Side-chain replacements in a minibinder against a Pseudomonadota transporter

The surface that the binder covers on this Pseudomonadota transporter is mostly helical, with exposed aromatic side chains and a loop proline lying among charged residues. The binder is a 64-residue miniprotein with two helices. Every structure and every verdict on binding here comes from prediction, not measurement.

The target sequence, which may be one domain of the protein: MQQPPPSPPAPPSPPAQRHNPLHGRTLEAIVTALHEHYGWQELAHLVPVRCFTHDPSVSSSLKFLRKTPWAREKVESLYLFMLRDVRRANAGQGG

The starting binder: MEEEEEEEIDEIERIIMKIFGAMIRAVQEYAKESGSLSEEEADEPIAALWKLEDSFIAAIRARQ

A model of the two together, with the target as the first chain:
Amino acid sequence: MQQPPPSPPAPPSPPAQRHNPLHGRTLEAIVTALHEHYGWQELAHLVPVRCFTHDPSVSSSLKFLRKTPWAREKVESLYLFMLRDVRRANAGQGG
Amino acid sequence: MEEEEEEEIDEIERIIMKIFGAMIRAVQEYAKESGSLSEEEADEPIAALWKLEDSFIAAIRARQ
Repeated sequence: MQQPPPSPPAPPSPPAQRHNPLHGRTLEAIVTALHEHYGWQELAHLVPVRCFTHDPSVSSSLKFLRKTPWAREKVESLYLFMLRDVRRANAGQGG
Repeated sequence: MEEEEEEEIDEIERIIMKIFGAMIRAVQEYAKESGSLSEEEADEPIAALWKLEDSFIAAIRARQ
């Protein structure tokens, strides 16, 4: 008695993505929000990367941050810090 | 009281970010003025400074 041939295996599911509170935010959205909140000058004081200190623009920042993981991590951390700051400022204004 | 402590810790974190930012700018300026380090060669000490910054901030927040 021979078993029926095995079915081909189902394609593997993609691996679980690393859960990240920022996984739904593009880097472009993050940099744009930081620029709108702080301005380029203050942003450069908080995170002194070349993309913020020399001819800053969203486009040049994205190019730099995509190739510079340590700078990107710092920018993302500052964005989370900014969200706390905004939440606190909104509460102070009374809504 | 808890909200006031969180605000104070956030303010300390902001100060630390500015202190480390000044050190990073000094490294960048040294590389530019000396001609000894390219921008890419300056990336290593800059990355090290940001890792140290993370450690300082984590230690401050753990004191809670």

At the outset, binder helix 1 runs from target R88, R84 and F81 toward target P48, while helix 2 meets target R50, W70 and K74. Each mutant is made from, and compared with, the best design so far, called the baseline.

The first mutant, D10->P/K18->Y, is disfavored by the calculation. In the baseline, binder D10 rests on target F81 and forms salt bridges with target R84 and R88, while binder K18 pairs with target E42 and touches target L46. The mutant cannot be placed reliably on the target. Lost charge pairs and a proline within a helix are both plausible causes.

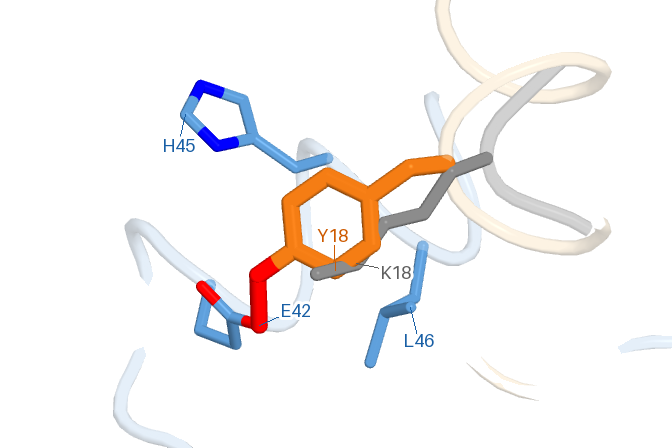
K18->Y is shown near target E42, H45 and L46, with the old side chain gray, the new one orange and target residues blue. Only one of the repeated predictions is pictured each time, with dashes for its possible hydrogen bonds; the description keeps to bonds found in a majority of the models.

The calculation favors E5->L/I24->M, which becomes the baseline. Binder position 5 has no lasting contact in either form, and M24 lies against target P48 as the isoleucine does. Binder Q28 gains packing on that proline, and binder W50 trades target V49 and A71 for E73. A flexible, unbranched methionine may let the helices settle differently, although neither replacement is tested alone.

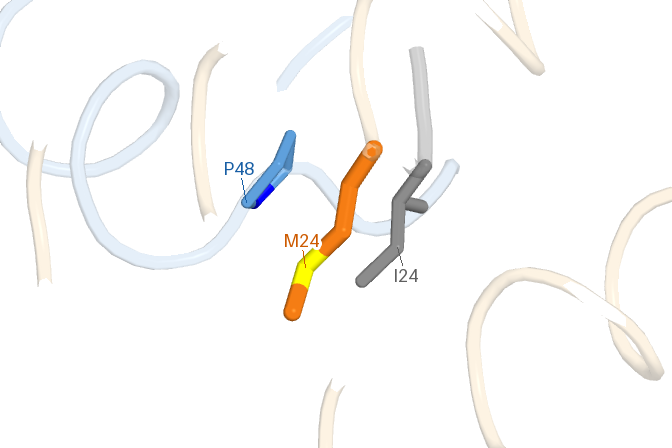
I24->M is shown beside target P48.

I46->L is favored and carried forward. Both isomers pack against target W70, but with leucine, binder D43 gains a hydrogen bond to that tryptophan and gives up a salt bridge with target R50. Binder W50 also gains a hydrogen bond to target E73. Moving the side-chain branch away from the backbone probably suits the helix and adjusts the fit of its neighbors.

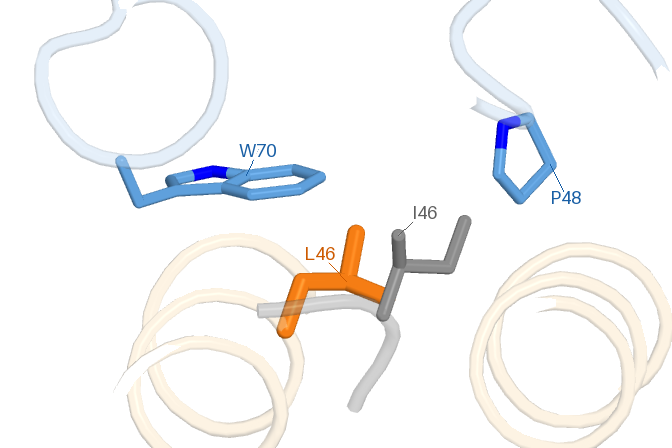
I46->L appears with target P48 and W70.

With E53->R, the calculation is essentially indifferent, and the baseline stays. The salt bridge to target K74 disappears, and the arginine only grazes target L46 and V47. The binder shifts, bringing its W50 onto target V47, P48 and V49, while its M24 leaves target K74 and its D43 and L46 lose their contacts with target W70. The new packing may offset these losses.

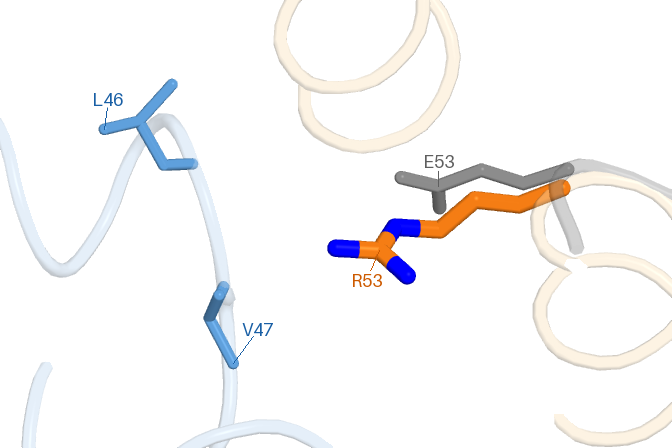
E53->R is drawn near target L46 and V47, with the old binder superimposed on the new pose.

E7->M/L46->F is disfavored and set aside. Binder position 7 still touches target R88, and position 46 still touches target W70. However, binder M24 loses target K74, and the hydrogen bonds from binder D43 and W50 to target W70 and E73 vanish. The larger ring may disturb the surrounding fit, though the replacement at position 7 could also contribute.

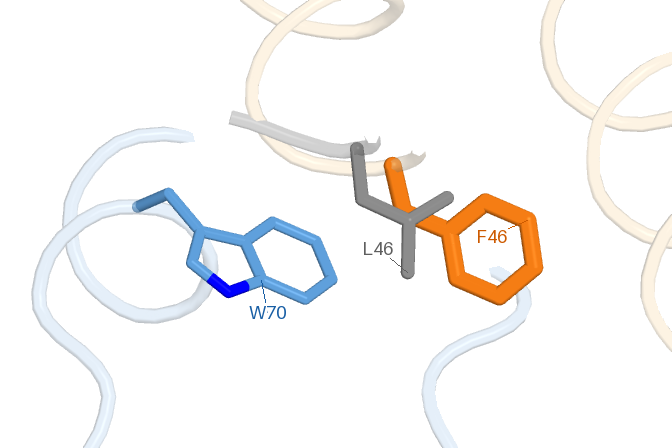
L46->F is shown against target W70.

The mutant D10->E/E13->M is also disfavored. Both binder positions keep their contact with target F81, but the salt bridges from D10 to target R84 and R88, and from E13 to target R84, are gone. Glutamate preserves the charge at position 10 without preserving its pairings, which suggests that reach matters here. The cost cannot be divided between the two replacements.

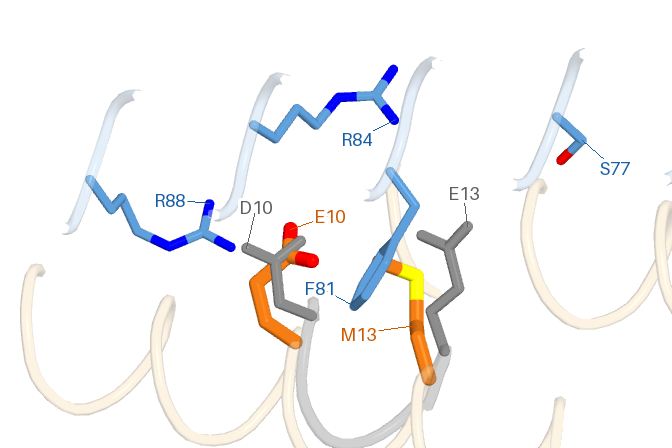
D10->E/E13->M is shown among target S77, F81, R84 and R88.

M17->R is favored by the calculation and enters the baseline. The methionine lies on target L78 and F81. Arginine keeps both contacts and adds packing on target S77, with hydrogen bonds to its side chain and backbone. The long aliphatic stem apparently does the work of methionine while the polar tip finds new partners, enough to outweigh the nearby positive charge of target K74.

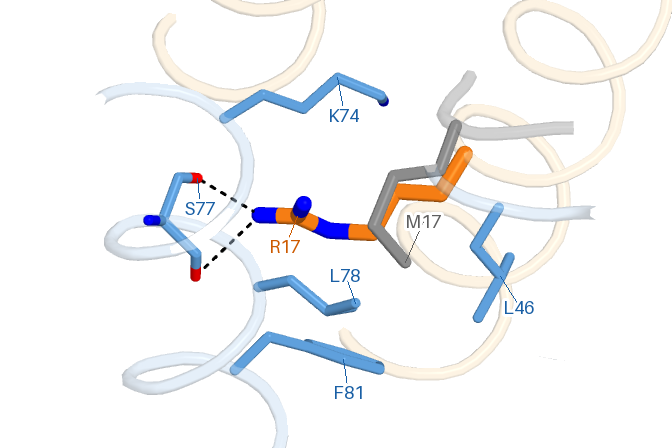
M17->R appears with target L46, K74, S77, L78 and F81.

G21->N/E39->N is neither favored nor disfavored, and is not kept. Where binder G21 hardly reaches the target, asparagine hydrogen-bonds to target K74 and the backbone of target H45 and L46, and packs against target L46 and P48. Meanwhile, binder position 39 still touches target R50 but loses its salt bridge, and binder R17 leaves target L78. Gains and losses may cancel.

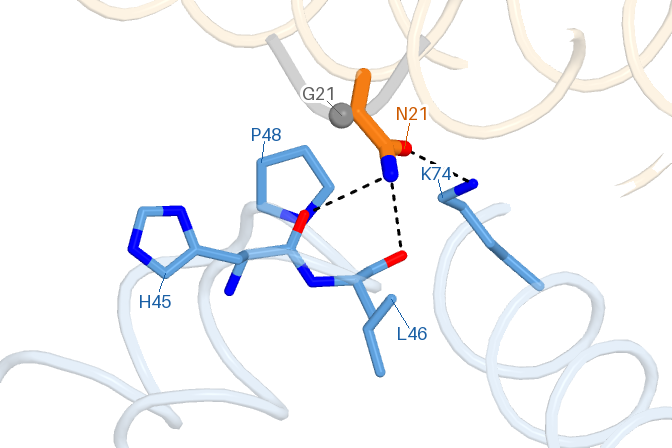
G21->N is shown with target H45, L46, P48 and K74.

For R17->T/G21->F, the verdict of the calculation is strongly unfavorable. No dependable pose emerges, so the new contacts are unknown. Threonine is probably too short to reproduce the arginine's contacts with target S77, L78 and F81, and phenylalanine may crowd the space beside target H45, L46 and P48. Either could account for the result, and both are discarded.

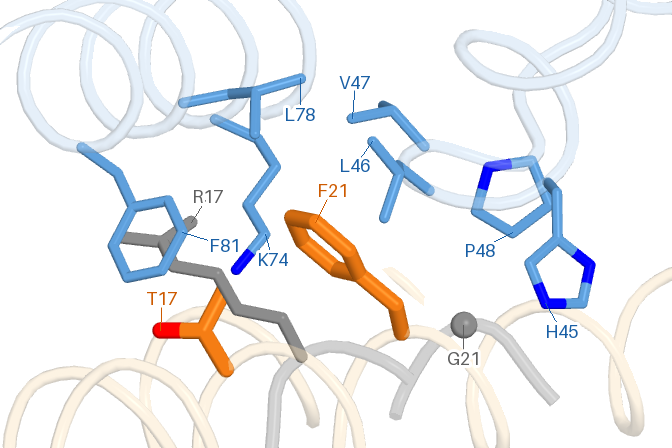
R17->T/G21->F is drawn with target residues including H45, L46, P48, L78 and F81.

M1->S/D54->K is favored, and both replacements join the baseline. Binder position 1 makes no persistent contact before or after. Binder D54 has none either, whereas lysine reaches target E73, packs against it and forms a salt bridge. Exchanging a short acid for a long base near a target glutamate is the likelier explanation, although it is not isolated.

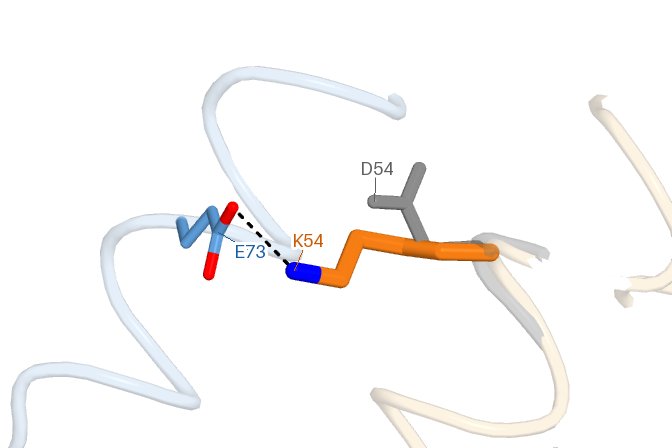
D54->K is shown beside target E73.

The calculation also favors Q28->V/D43->H, making it the new baseline. Binder Q28 packs against target P48 and hydrogen-bonds to its backbone, whereas valine merely brushes it. At binder position 43, histidine exchanges a hydrogen bond to target W70 for packing on target F64. This ring contact may outweigh the lost hydrogen bonds, but the share of each replacement is unknown.

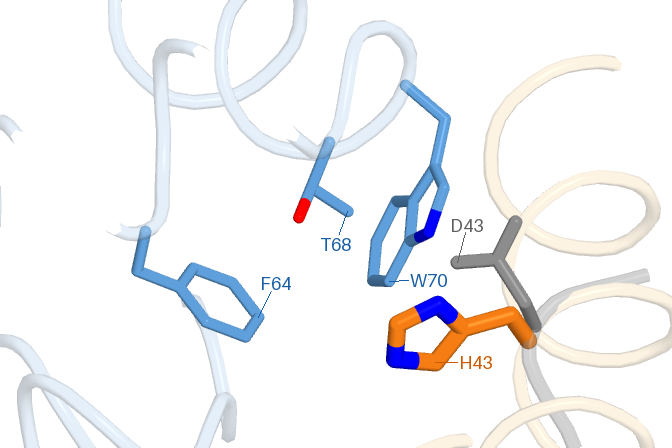
D43->H appears with target F64, T68 and W70.

A47->E leaves the prediction about where it is and is not adopted. Glutamate lies against target W70 as alanine does, without gaining a charged partner, and binder M24 loses its contact with that tryptophan. The position seems to tolerate a longer side chain without profiting from it.

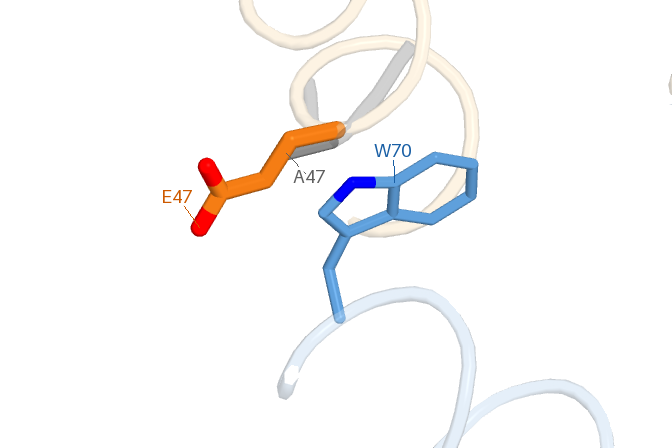
A47->E is shown against target W70.

The charge reversal E33->K makes no appreciable difference to the calculation, so E33 stays. Neither side chain at this helix 1 position holds a contact with the target, which probably explains why the sign of its charge matters little.

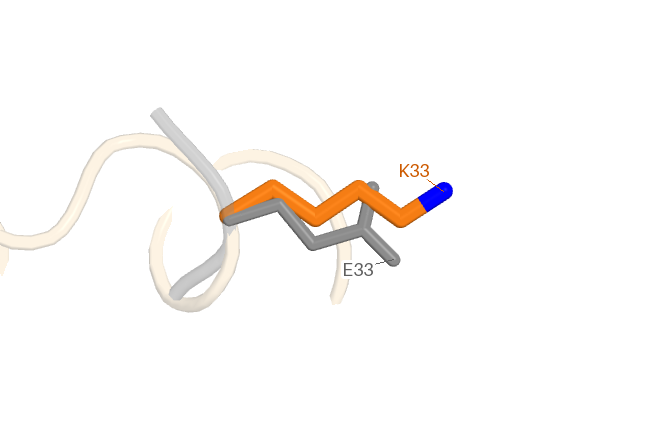
E33->K is shown with no target residue close enough to draw.

Combining A47->E/R61->Q gives a mutant roughly level with the baseline, which is retained. Binder R61 touches target R84 despite their like charges, and glutamine largely withdraws from it. Binder E47 again rests on target W70 while binder M24 loses that contact, and binder E39 gains packing on target R50. These exchanges appear to amount to little.

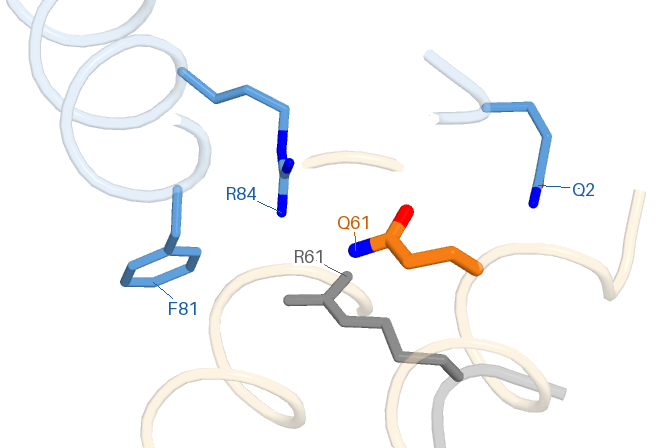
R61->Q is drawn with target Q2, F81 and R84.

On its own, R61->Q is likewise neutral in the calculation and is left out. Glutamine only skims target R84, so relief from repulsion may be balanced by lost packing. Binder E39 again settles against target R50, and binder R17 is no longer close to the charge of target K74, without evident benefit.

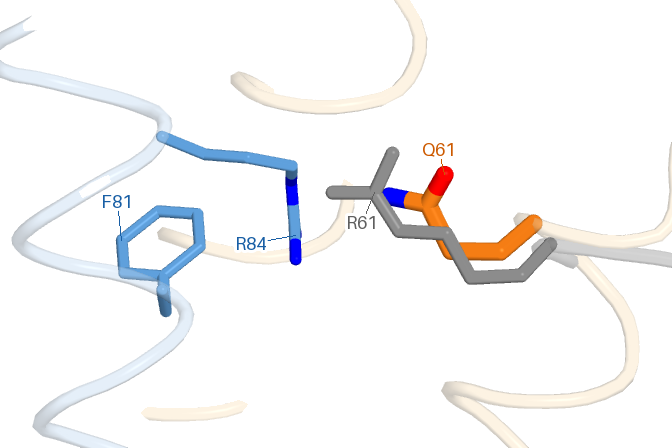
R61->Q appears beside target F81 and R84.

E53->S is disfavored by the calculation. Serine loses the salt bridge to target K74 and finds no stable contact, and a new bridge between binder E6 and target R88 does not make up for it. Arginine at position 53 loses the same bridge at no clear cost, but in a shifted pose with new packing. The glutamate, which is kept, thus seems valuable in the baseline's pose.

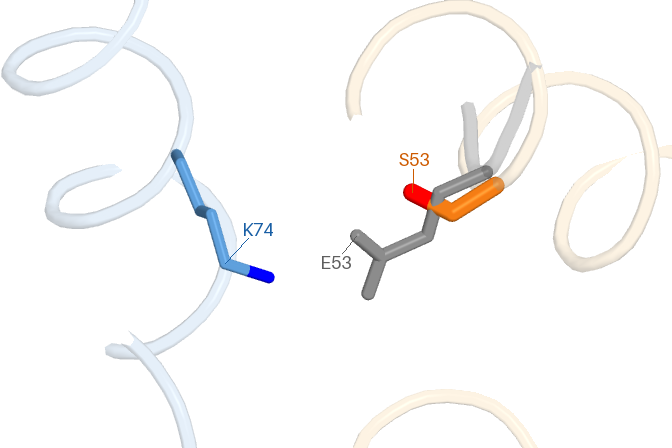
E53->S is shown near target K74.

The replacement L46->Y is disfavored, and leucine remains. Tyrosine still contacts target W70, binder H43 gains a hydrogen bond to that residue, and binder R17 is no longer near the charge of target K74. These contacts do not explain the decline. Together with the earlier phenylalanine mutant, the result suggests that an aromatic ring fits here less well than leucine.

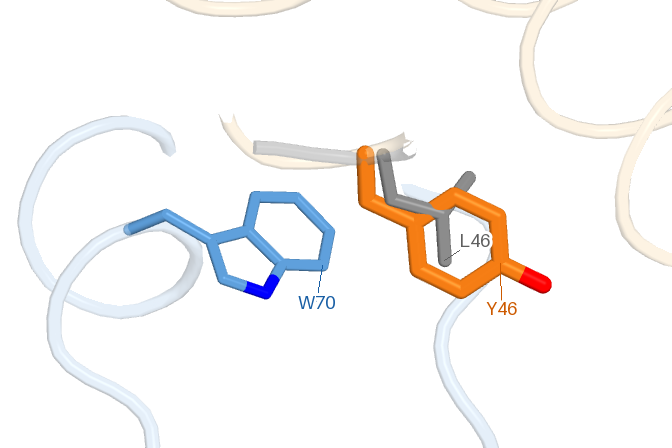
L46->Y is drawn against target W70.

Between R14->E and the baseline, the calculation shows no real preference, and arginine is kept. Both side chains lie on target F81. Glutamate loses the salt bridge with target D85 but also removes a positive charge close to target R88, and the two effects may balance.

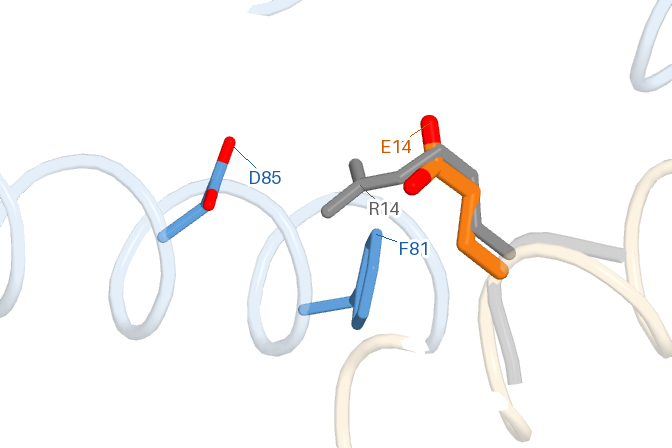
R14->E is shown with target F81 and D85.

The best design overall carries M1->S/E5->L/M17->R/I24->M/Q28->V/D43->H/I46->L/D54->K. The calculation favors it over the start by a wide margin and predicts its interface with confidence.

Its sequence is: SEEELEEEIDEIERIIRKIFGAMMRAVVEYAKESGSLSEEEAHEPLAALWKLEKSFIAAIRARQ

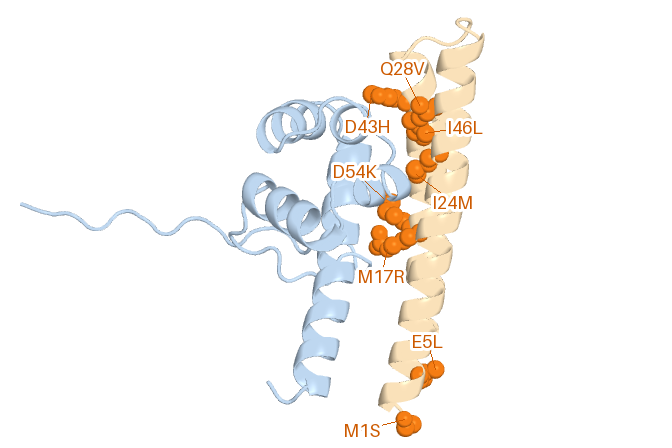
The whole final complex is shown with the target pale blue, the binder pale orange and side chains that differ from the start as orange spheres.

Against this target, the predictions favor a binder that covers target F81, W70 and P48 and pairs with the charges around them. On binder helix 1, position 17 does best with arginine, which combines packing on target L78 and F81 with hydrogen bonds to target S77. On helix 2, position 46 does best with leucine against target W70, alongside binder W50, which spans target W70, E73, K74 and S77. Binder E53 supplies an acid for target K74. The preferences at positions 17, 46 and 53 have support from single replacements. Evidence from paired replacements is less direct, but it supports keeping binder D10 and E13 near the target's arginines, with methionine at 24 over target P48, histidine at 43 against target F64 and lysine at 54 opposite target E73.

The predictions argue against aromatic rings at binder position 46 and a short serine at 53. With less certainty about the individual cause, they also argue against proline at 10 and against shortening residue 17 while placing a bulky ring at 21. The replacements tried at binder positions 14, 33, 47 and 61 change predicted binding little, making these the likeliest places to adjust charge while preserving the modelled interface.